# Minibinder design against RsfS

The target was the ribosomal silencing factor RsfS from Bacillota.

Target sequence: METKELTQKICEILDFKKAEDITVMDVAELTVIAENFVVATGLNTQHVNSLAENLEDELAKIGVEPIRTEGMREGRWAVLDYGSVIVHIFNDETRLLYSLDKLWGRADNVTKFGRE

Starting binder sequence: MSEEEVERMINALKIMIKEVDGELFAELLKAQAELLAKMNPEYKEELEELIKELEKKIEEFKKNQ

The two are predicted to dock like this:
Amino acid sequence: METKELTQKICEILDFKKAEDITVMDVAELTVIAENFVVATGLNTQHVNSLAENLEDELAKIGVEPIRTEGMREGRWAVLDYGSVIVHIFNDETRLLYSLDKLWGRADNVTKFGRE
Amino acid sequence: MSEEEVERMINALKIMIKEVDGELFAELLKAQAELLAKMNPEYKEELEELIKELEKKIEEFKKNQ
């Protein structure tokens, strides 16, 4: 599955599961570790864990598996590595602390899913 | 980026490095430190120390897993 199609599917799943502030960053020119980051916020620790688990389960239904995952049970920062796309699911506090949007985001590489 | 924002991001890295418990997290923090150093040469020496610490942690995680 191409990066753009995979990214769109990930955002759709996260949105259906009520993740907040879903943000896509094209990082292909900034780092070698991925082409896109998808960043989302869960309402609380249980929601973060549920988002991560549901994302993995829904993608598995179409034959898409992560290379590796970390933080899937801690409810602060879950990371799912799908190769060309890395998904970051935070609670509010950890998202603010790490400030991914400010470092990786530029004027022309950020897309907010579900907003203008 | 403002100097205050860069310093806040460096401080956040230091906090997250203390809590990092996996290879993927360590690689992501390293990528962040590398980009921040590239964009802010005046902080390069401090950030390279953090990168070195993360490289050591990554090697430790590879040996244990």
């Amino acid at each position: 599955m191409e990066t753009k199609e995979l990214t769109q599917k990930i955002c759709e799943i996260l949105d259906f599961k009520k993740a907040e502030d879903i943000t896509v960053m094209d990082v292909a020119e900034l780092t070698v570790i991925a082409e896109n980051f998808v960043v989302a916020t869960g309402l609380n620790t249980q929601h973060v864990n549920s988002l991560a688990e549901n994302l993995e389960d829904e993608l598995a239904k179409i034959g898409v598996e992560p290379i590796r995952t970390e933080g899937m049970r801690e409810g602060r920062w879950a990371v799912l590595d799908y190769g060309s796309v890395i998904v970051h699911i935070f609670n509010d506090e950890t998202r603010l602390l790490y400030s991914l949007d400010k470092l990786w985001g530029r004027a022309d590489n950020v897309t907010k899913f579900g907003r203008e | 980026m403002s100097e205050e924002e860069v310093e806040r991001m460096i401080n956040a890295l230091k906090i997250m490095i203390k809590e990092v418990d996996g290879e993927l997290f360590a690689e992501l923090l390293k990528a962040q430190a590398e980009l921040l150093a590239k964009m802010n040469p005046e902080y390069k020496e401090e950030l390279e120390e953090l990168i070195k610490e993360l490289e050591k942690k990554i090697e430790e995680f590879k040996k244990n897993q």

All structures and outcomes described here were predicted by computation, and none was measured.

## Binder helix 2 and the target's strands

Step 1 combined L24A and L29Y. Binder L24 had rested on target R68, T69, E70, V79 and D81, and binder L29 on target W77. For this variant, predicted affinity fell sharply. The binder could not be placed reliably, so the lost bulk at 24 and the added bulk at 29 were both possible causes.

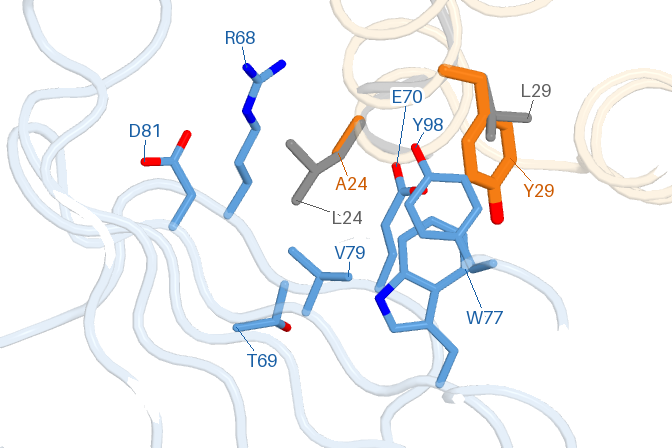
L24A and L29Y are laid onto the earlier pose near target R68, E70, W77 and V79, with old side chains gray, new ones orange and target residues blue. Only one of the repeated predictions is pictured each time, with dashes for its possible hydrogen bonds; the discussion ignores those that don't recur across predictions.

Step 2 paired L24H, at the same strand contact, with E27L, which replaced the salt-bridge partner of target R68. The modelled complex appeared far less stable than with the parent sequence, the best design so far. Again no dependable pose emerged; a polar ring may have fitted the leucine's site poorly.

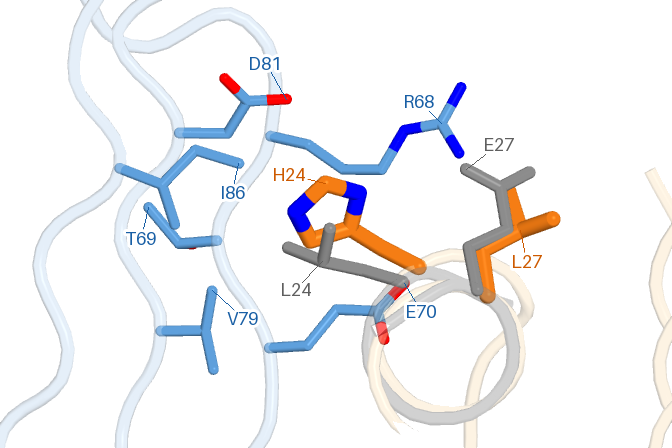
L24H and E27L are shown with target R68, E70, V79 and D81.

Step 3 made M16I, F25W, L28T and Q32V. Binder M16 and F25 had both touched target W77, while L28 met target V79 and H88, and Q32 met target L103 and W104. This form was predicted to grip less tightly. Binder W25 added a hydrogen bond to the target W77 backbone, but I16 left that residue and T28 left target V79, suggesting that lost packing outweighed the gain.

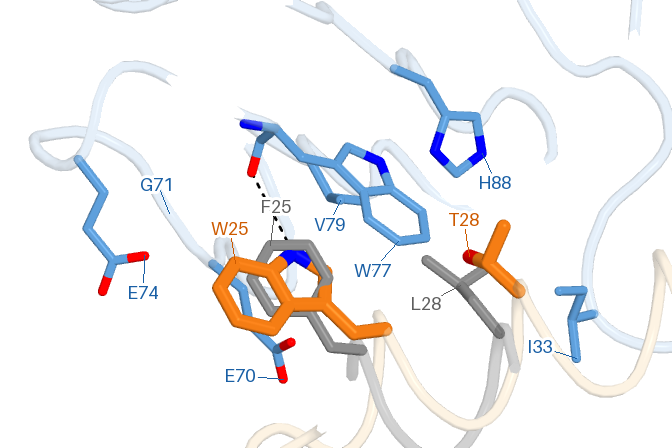
F25W and L28T are shown with target E70, W77, V79 and H88.

Step 4 made F25Q and Q32S. The phenylalanine had covered target E70, G71, W77 and V79, and the old glutamine had leaned on target L103 and W104. Predicted affinity improved greatly, and both changes entered the parent sequence. Binder Q25 hydrogen-bonded to the target W77 backbone, and S32 to target Y98 and W104. Compact polar side chains probably satisfied these groups without crowding the aromatic rings, though neither change was tested alone.

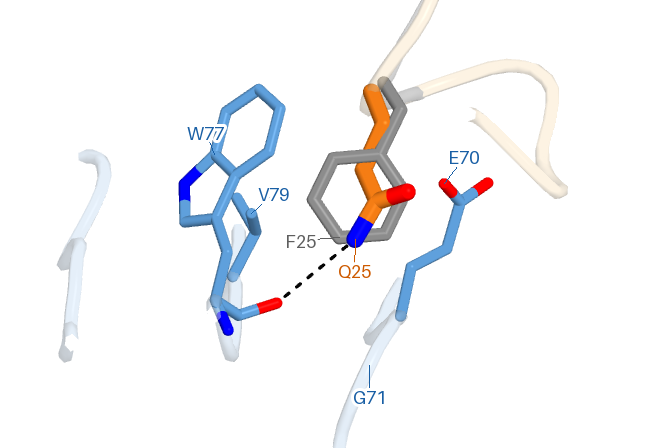
F25Q is shown with target E70, G71, W77 and V79.

Step 5 joined L24T to L54A. Binder L24 had lain against target R68, E70 and V79, whereas L54, in helix 3, had no lasting target contact. The computed complex appeared less stable than the parent's. Binder T24 hydrogen-bonded to target R68 and D81, but binder E27 lost its salt bridge. Shortening L54 may also have weakened the binder's own fold.

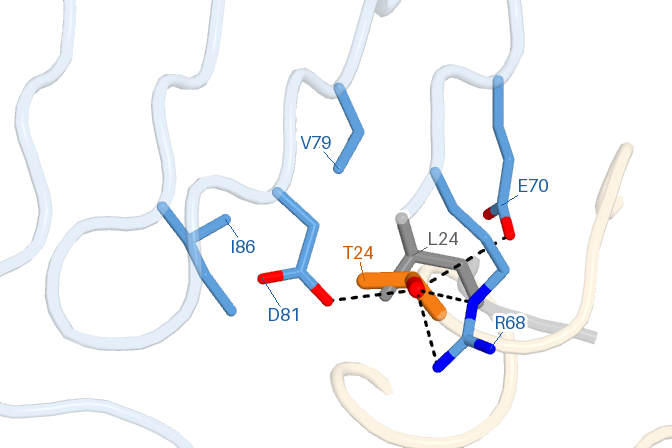
L24T is shown with target R68, E70, V79 and D81.

## The nonpolar patch around target W77

Step 6 made E5W, E19N, L28A and L29I. The glutamates had paired with target K102 and R76, respectively. Binder L28 had nestled among target I33, F37, W77, V79, I86 and H88, with L29 on target W77 and Y98. This form was expected to grip far less tightly. Binder A28 and I29 each reached only target W77, so an emptied pocket was a likely cause, although both salt bridges also disappeared.

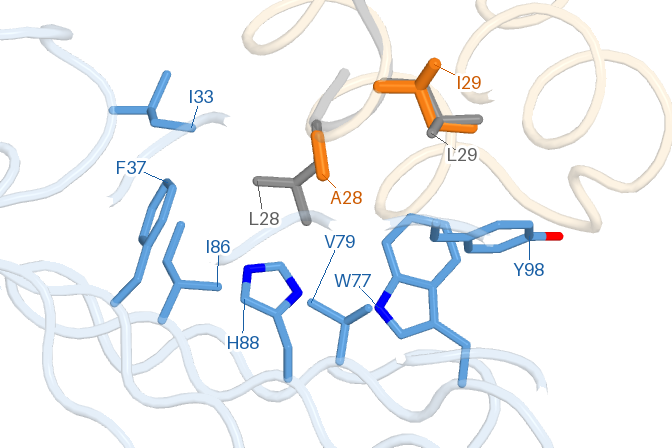
L28A and L29I are shown with target I33, F37, W77, H88 and Y98.

Step 7 made A12V, I15M, E23D and L28F. Binder A12 and I15 had touched target L97, the E23 backbone had bonded to target E70, and L28 had filled the pocket. Modelled affinity declined. Binder F28 reached target Y98, L100 and W104 but gave up I33, V79 and I86, hinting that the pocket needed leucine's shape as well as its nonpolar character. Binder D23 also sat near the like charge of target E70.

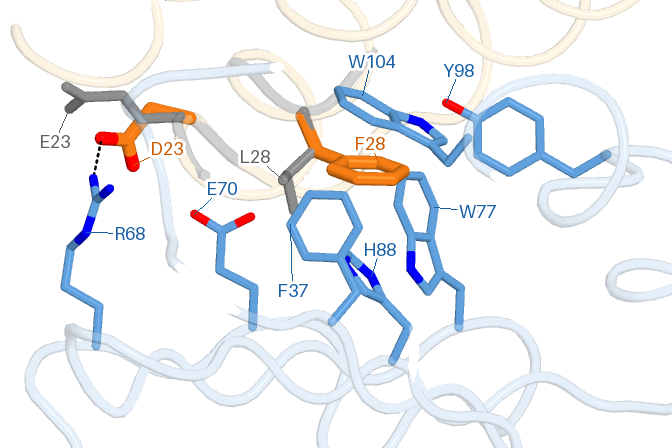
L28F and E23D are shown with target F37, R68, E70, W77 and W104.

Step 8 made N11E and V20L, at binder positions with no persistent target contact. The predicted complex appeared about as stable as before, and the parent sequence was kept. Binder E11 made no steady contact and L20 only grazed target W77, probably too little to matter.

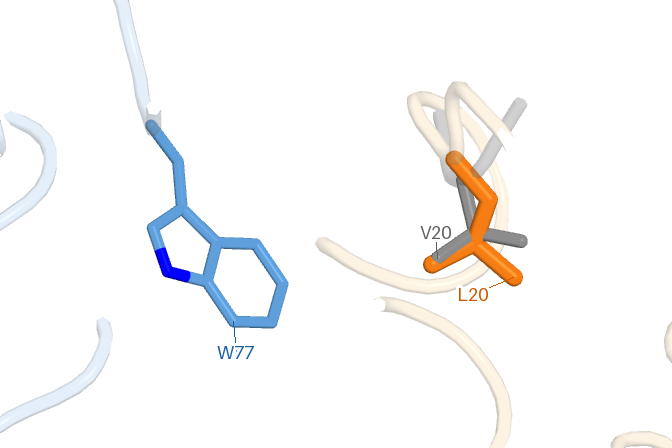
V20L is shown with target W77.

Step 9 made E5R, L29I, A31E and L36H. In that order, the old residues had touched target K102, the W77 and Y98 pair, W104, and L103. This form was predicted to hold the target far more loosely. Binder E31 and H36 gained hydrogen bonds to target T31 and the L103 backbone, but R5 lost the salt bridge and I29 lost target Y98. Bringing a charge against nonpolar target I33 and W104 may have added to the cost.

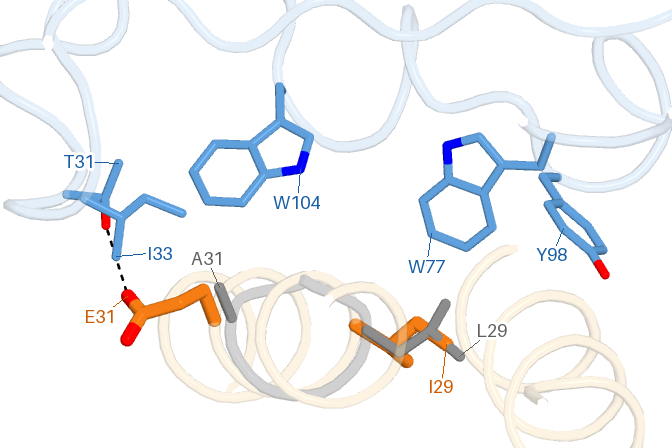
A31E and L29I are shown with target T31, I33, W77, Y98 and W104.

## Polar contacts at target R68, Y98 and S99

Step 10 made E27R and S32T. Binder E27 had paired with target R68, and S32 had hydrogen-bonded to target Y98 and W104. Computed affinity dropped. Binder T32 kept those bonds and also met target L103, while R27 merely brushed target I33. Either the broken salt bridge or crowding by threonine's extra methyl group could have been responsible.

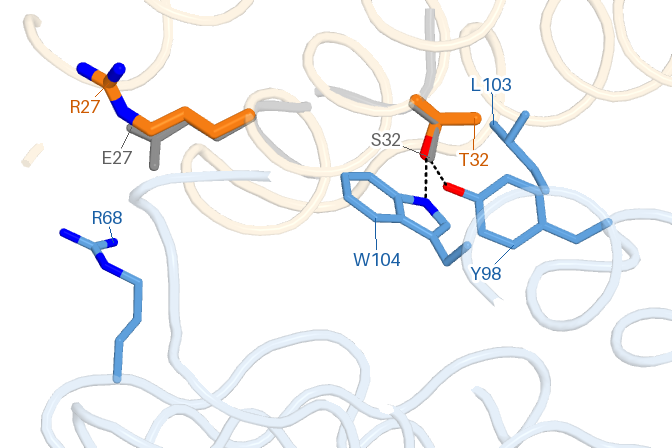
S32T and E27R are shown with target R68, Y98, L103 and W104.

Step 11 combined M9L with L24T. Binder M9 had touched target L103, and L24 target R68, E70 and V79. The modelled complex appeared about as stable as the parent's, and neither change was kept. Binder L9 made only faint contact, and T24 again bonded to target R68 and D81. Unlike in step 5, binder E23 took over the salt bridge that E27 lost, possibly compensating for it.

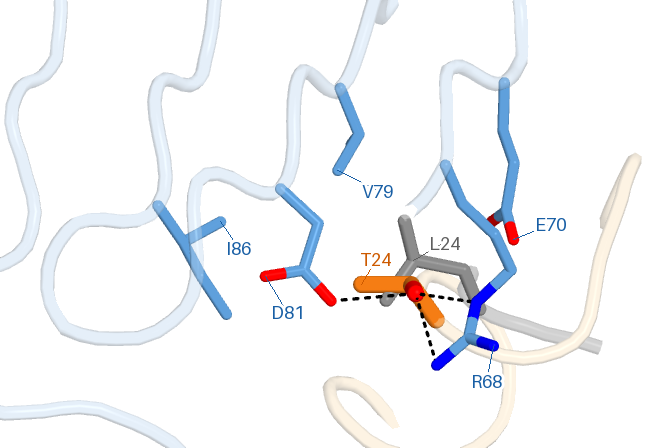
L24T is shown with target R68, V79, D81 and I86.

Step 12 made R8E, Q25G, E27K and S32N. Binder R8 had hydrogen-bonded to target L97 and S99, Q25 to target E70 and W77, and S32 to target Y98 and W104; E27 had paired with target R68. This form was expected to grip less tightly. Binder E8 and K27 lost those partners, and the larger N32 kept its bonds. Binder G25 retained only its backbone bond, so lost packing on target W77 plausibly contributed.

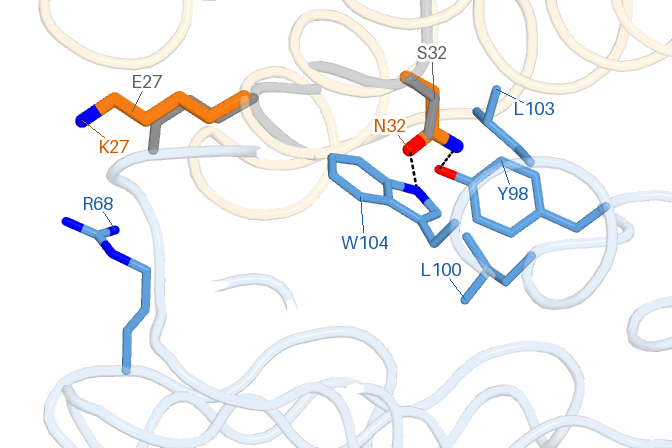
S32N and E27K are shown with target R68, Y98, L103 and W104.

Step 13 made R8E, N11E, E19N and E27R. Binder R8 had bonded to target L97 and S99, N11 had no steady partner, and E19 and E27 had paired with target R76 and R68. Predicted affinity improved, and all four changes joined the parent sequence. The new residues' contacts did not explain this, since only R27 even brushed the target. Elsewhere, binder E23 picked up target R68 and M9 shifted onto target Y98 and S99, so the benefit may have been indirect.

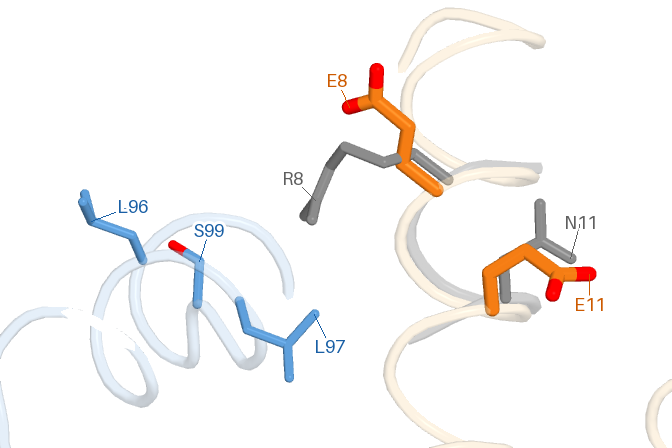
R8E and N11E are shown with target L96, L97 and S99.

## The contact faces of binder helices 1 and 2

Step 14 made M9W and L29I. Binder M9 had lain on target Y98 and S99, and L29 on target W77 and Y98. The computed complex appeared less stable than the new parent's. Binder W9 met target S99, K102 and L103, but both changed positions lost target Y98, and binder M16 lost target W77 and T94. Looser packing around these aromatic rings was a likely reason.

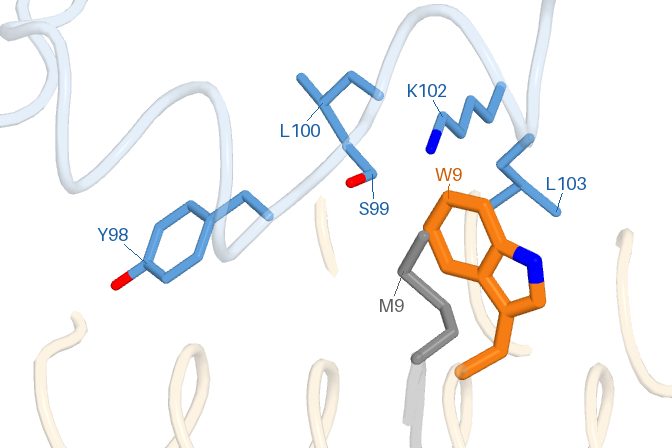
M9W is shown with target Y98, S99, K102 and L103.

Step 15 made E23Y, R27Y, L28S and L35I. Binder E23 had paired with target R68, R27 had grazed target I33, L28 had filled the pocket, and L35 had covered target L103 and W104. The predicted grip was far weaker. Binder Y27 settled on target I33, but Y23 lost the salt bridge and I35 lost target L103. Binder S28 hydrogen-bonded to target Y98 while vacating most of the pocket, probably a poor trade.

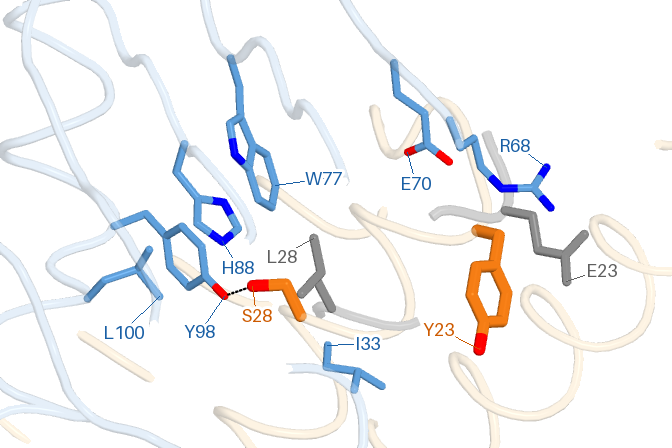
L28S and E23Y are shown with target I33, R68, W77, H88 and Y98.

Step 16 made E5G, E23P, L24V and L35E. Binder E5 had skimmed target K102, E23 and L24 had engaged target R68 and E70, and L35 had covered target L103 and W104. Modelled affinity held roughly steady, and the parent sequence stayed. Binder P23 and V24 both rested on target R68, while E35 kept the leucine's partners and formed a salt bridge with target R106. That gain may have offset the polar bonds lost at binder positions 23 and 32.

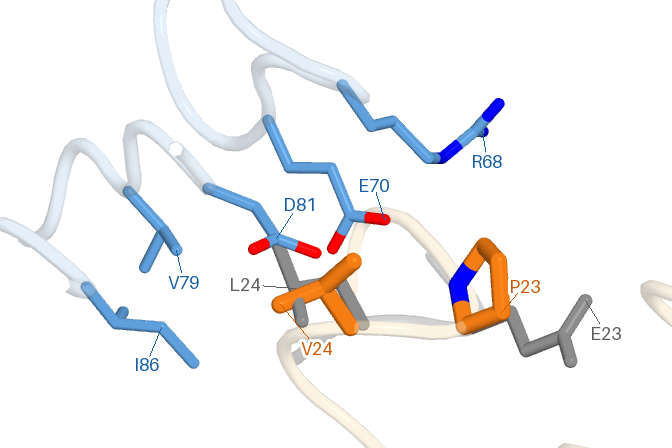
L24V and E23P are shown with target R68, E70, V79 and D81.

Step 17 made M16V, E23D, L24H and R27V. Binder M16 had touched target W77, T94 and Y98, E23 and L24 had together covered target R68, E70 and V79, and R27 had grazed target I33. The predicted complex appeared far less stable. Binder H24 bonded to target D81 but lost V79, and V16 traded target T94 for L97. Poorer packing and repulsion between binder D23 and target E70 may both have contributed.

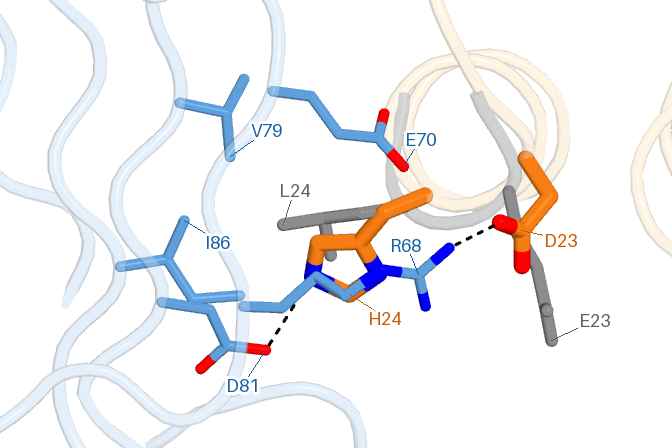
L24H and E23D are shown with target R68, E70, V79 and D81.

## The interface as a whole

The best design came from step 13. It carried R8E, N11E, E19N, F25Q, E27R and Q32S, and was predicted to bind far better than the starting binder.

Final binder sequence: MSEEEVEEMIEALKIMIKNVDGELQARLLKASAELLAKMNPEYKEELEELIKELEKKIEEFKKNQ

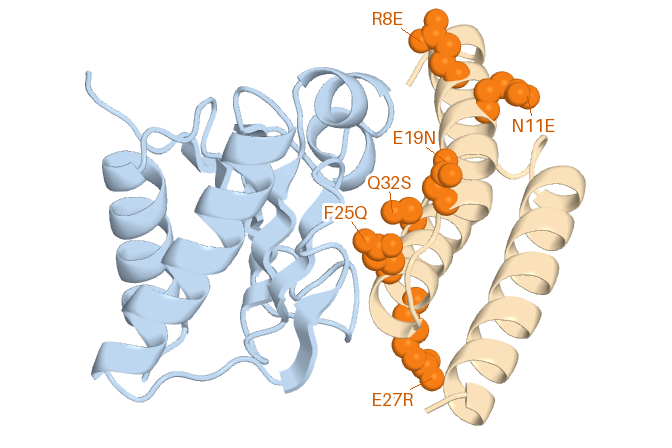
The final complex is shown with the target pale blue, the binder pale orange and side chains that differ from the start as orange spheres.

The predictions favored an interface carried by binder helix 2, although changes always came in groups, so each positional preference was an inference. Leucine suited binder position 28, in the pocket lined by target I33, F37, W77, V79, I86 and H88, and position 29, across target W77 and Y98. The largest gain came with glutamine at 25 and serine at 32 together, which hydrogen-bonded to the target W77 backbone and to target Y98 and W104.

Binder position 24 suited leucine, with its backbone bonded to target E70, and tolerated valine or threonine in some combinations. In helix 1, M9, A12, L13, I15 and M16 supplied nonpolar cover around target L97 and Y98. Individual salt bridges seemed more dispensable than this packing.

The predictions argued against smaller or aromatic residues at binder position 28, isoleucine or tyrosine at 29, histidine or alanine at 24, aspartate at 23, glycine at 25, beta-branched residues at 16, and side chains larger than serine at 32.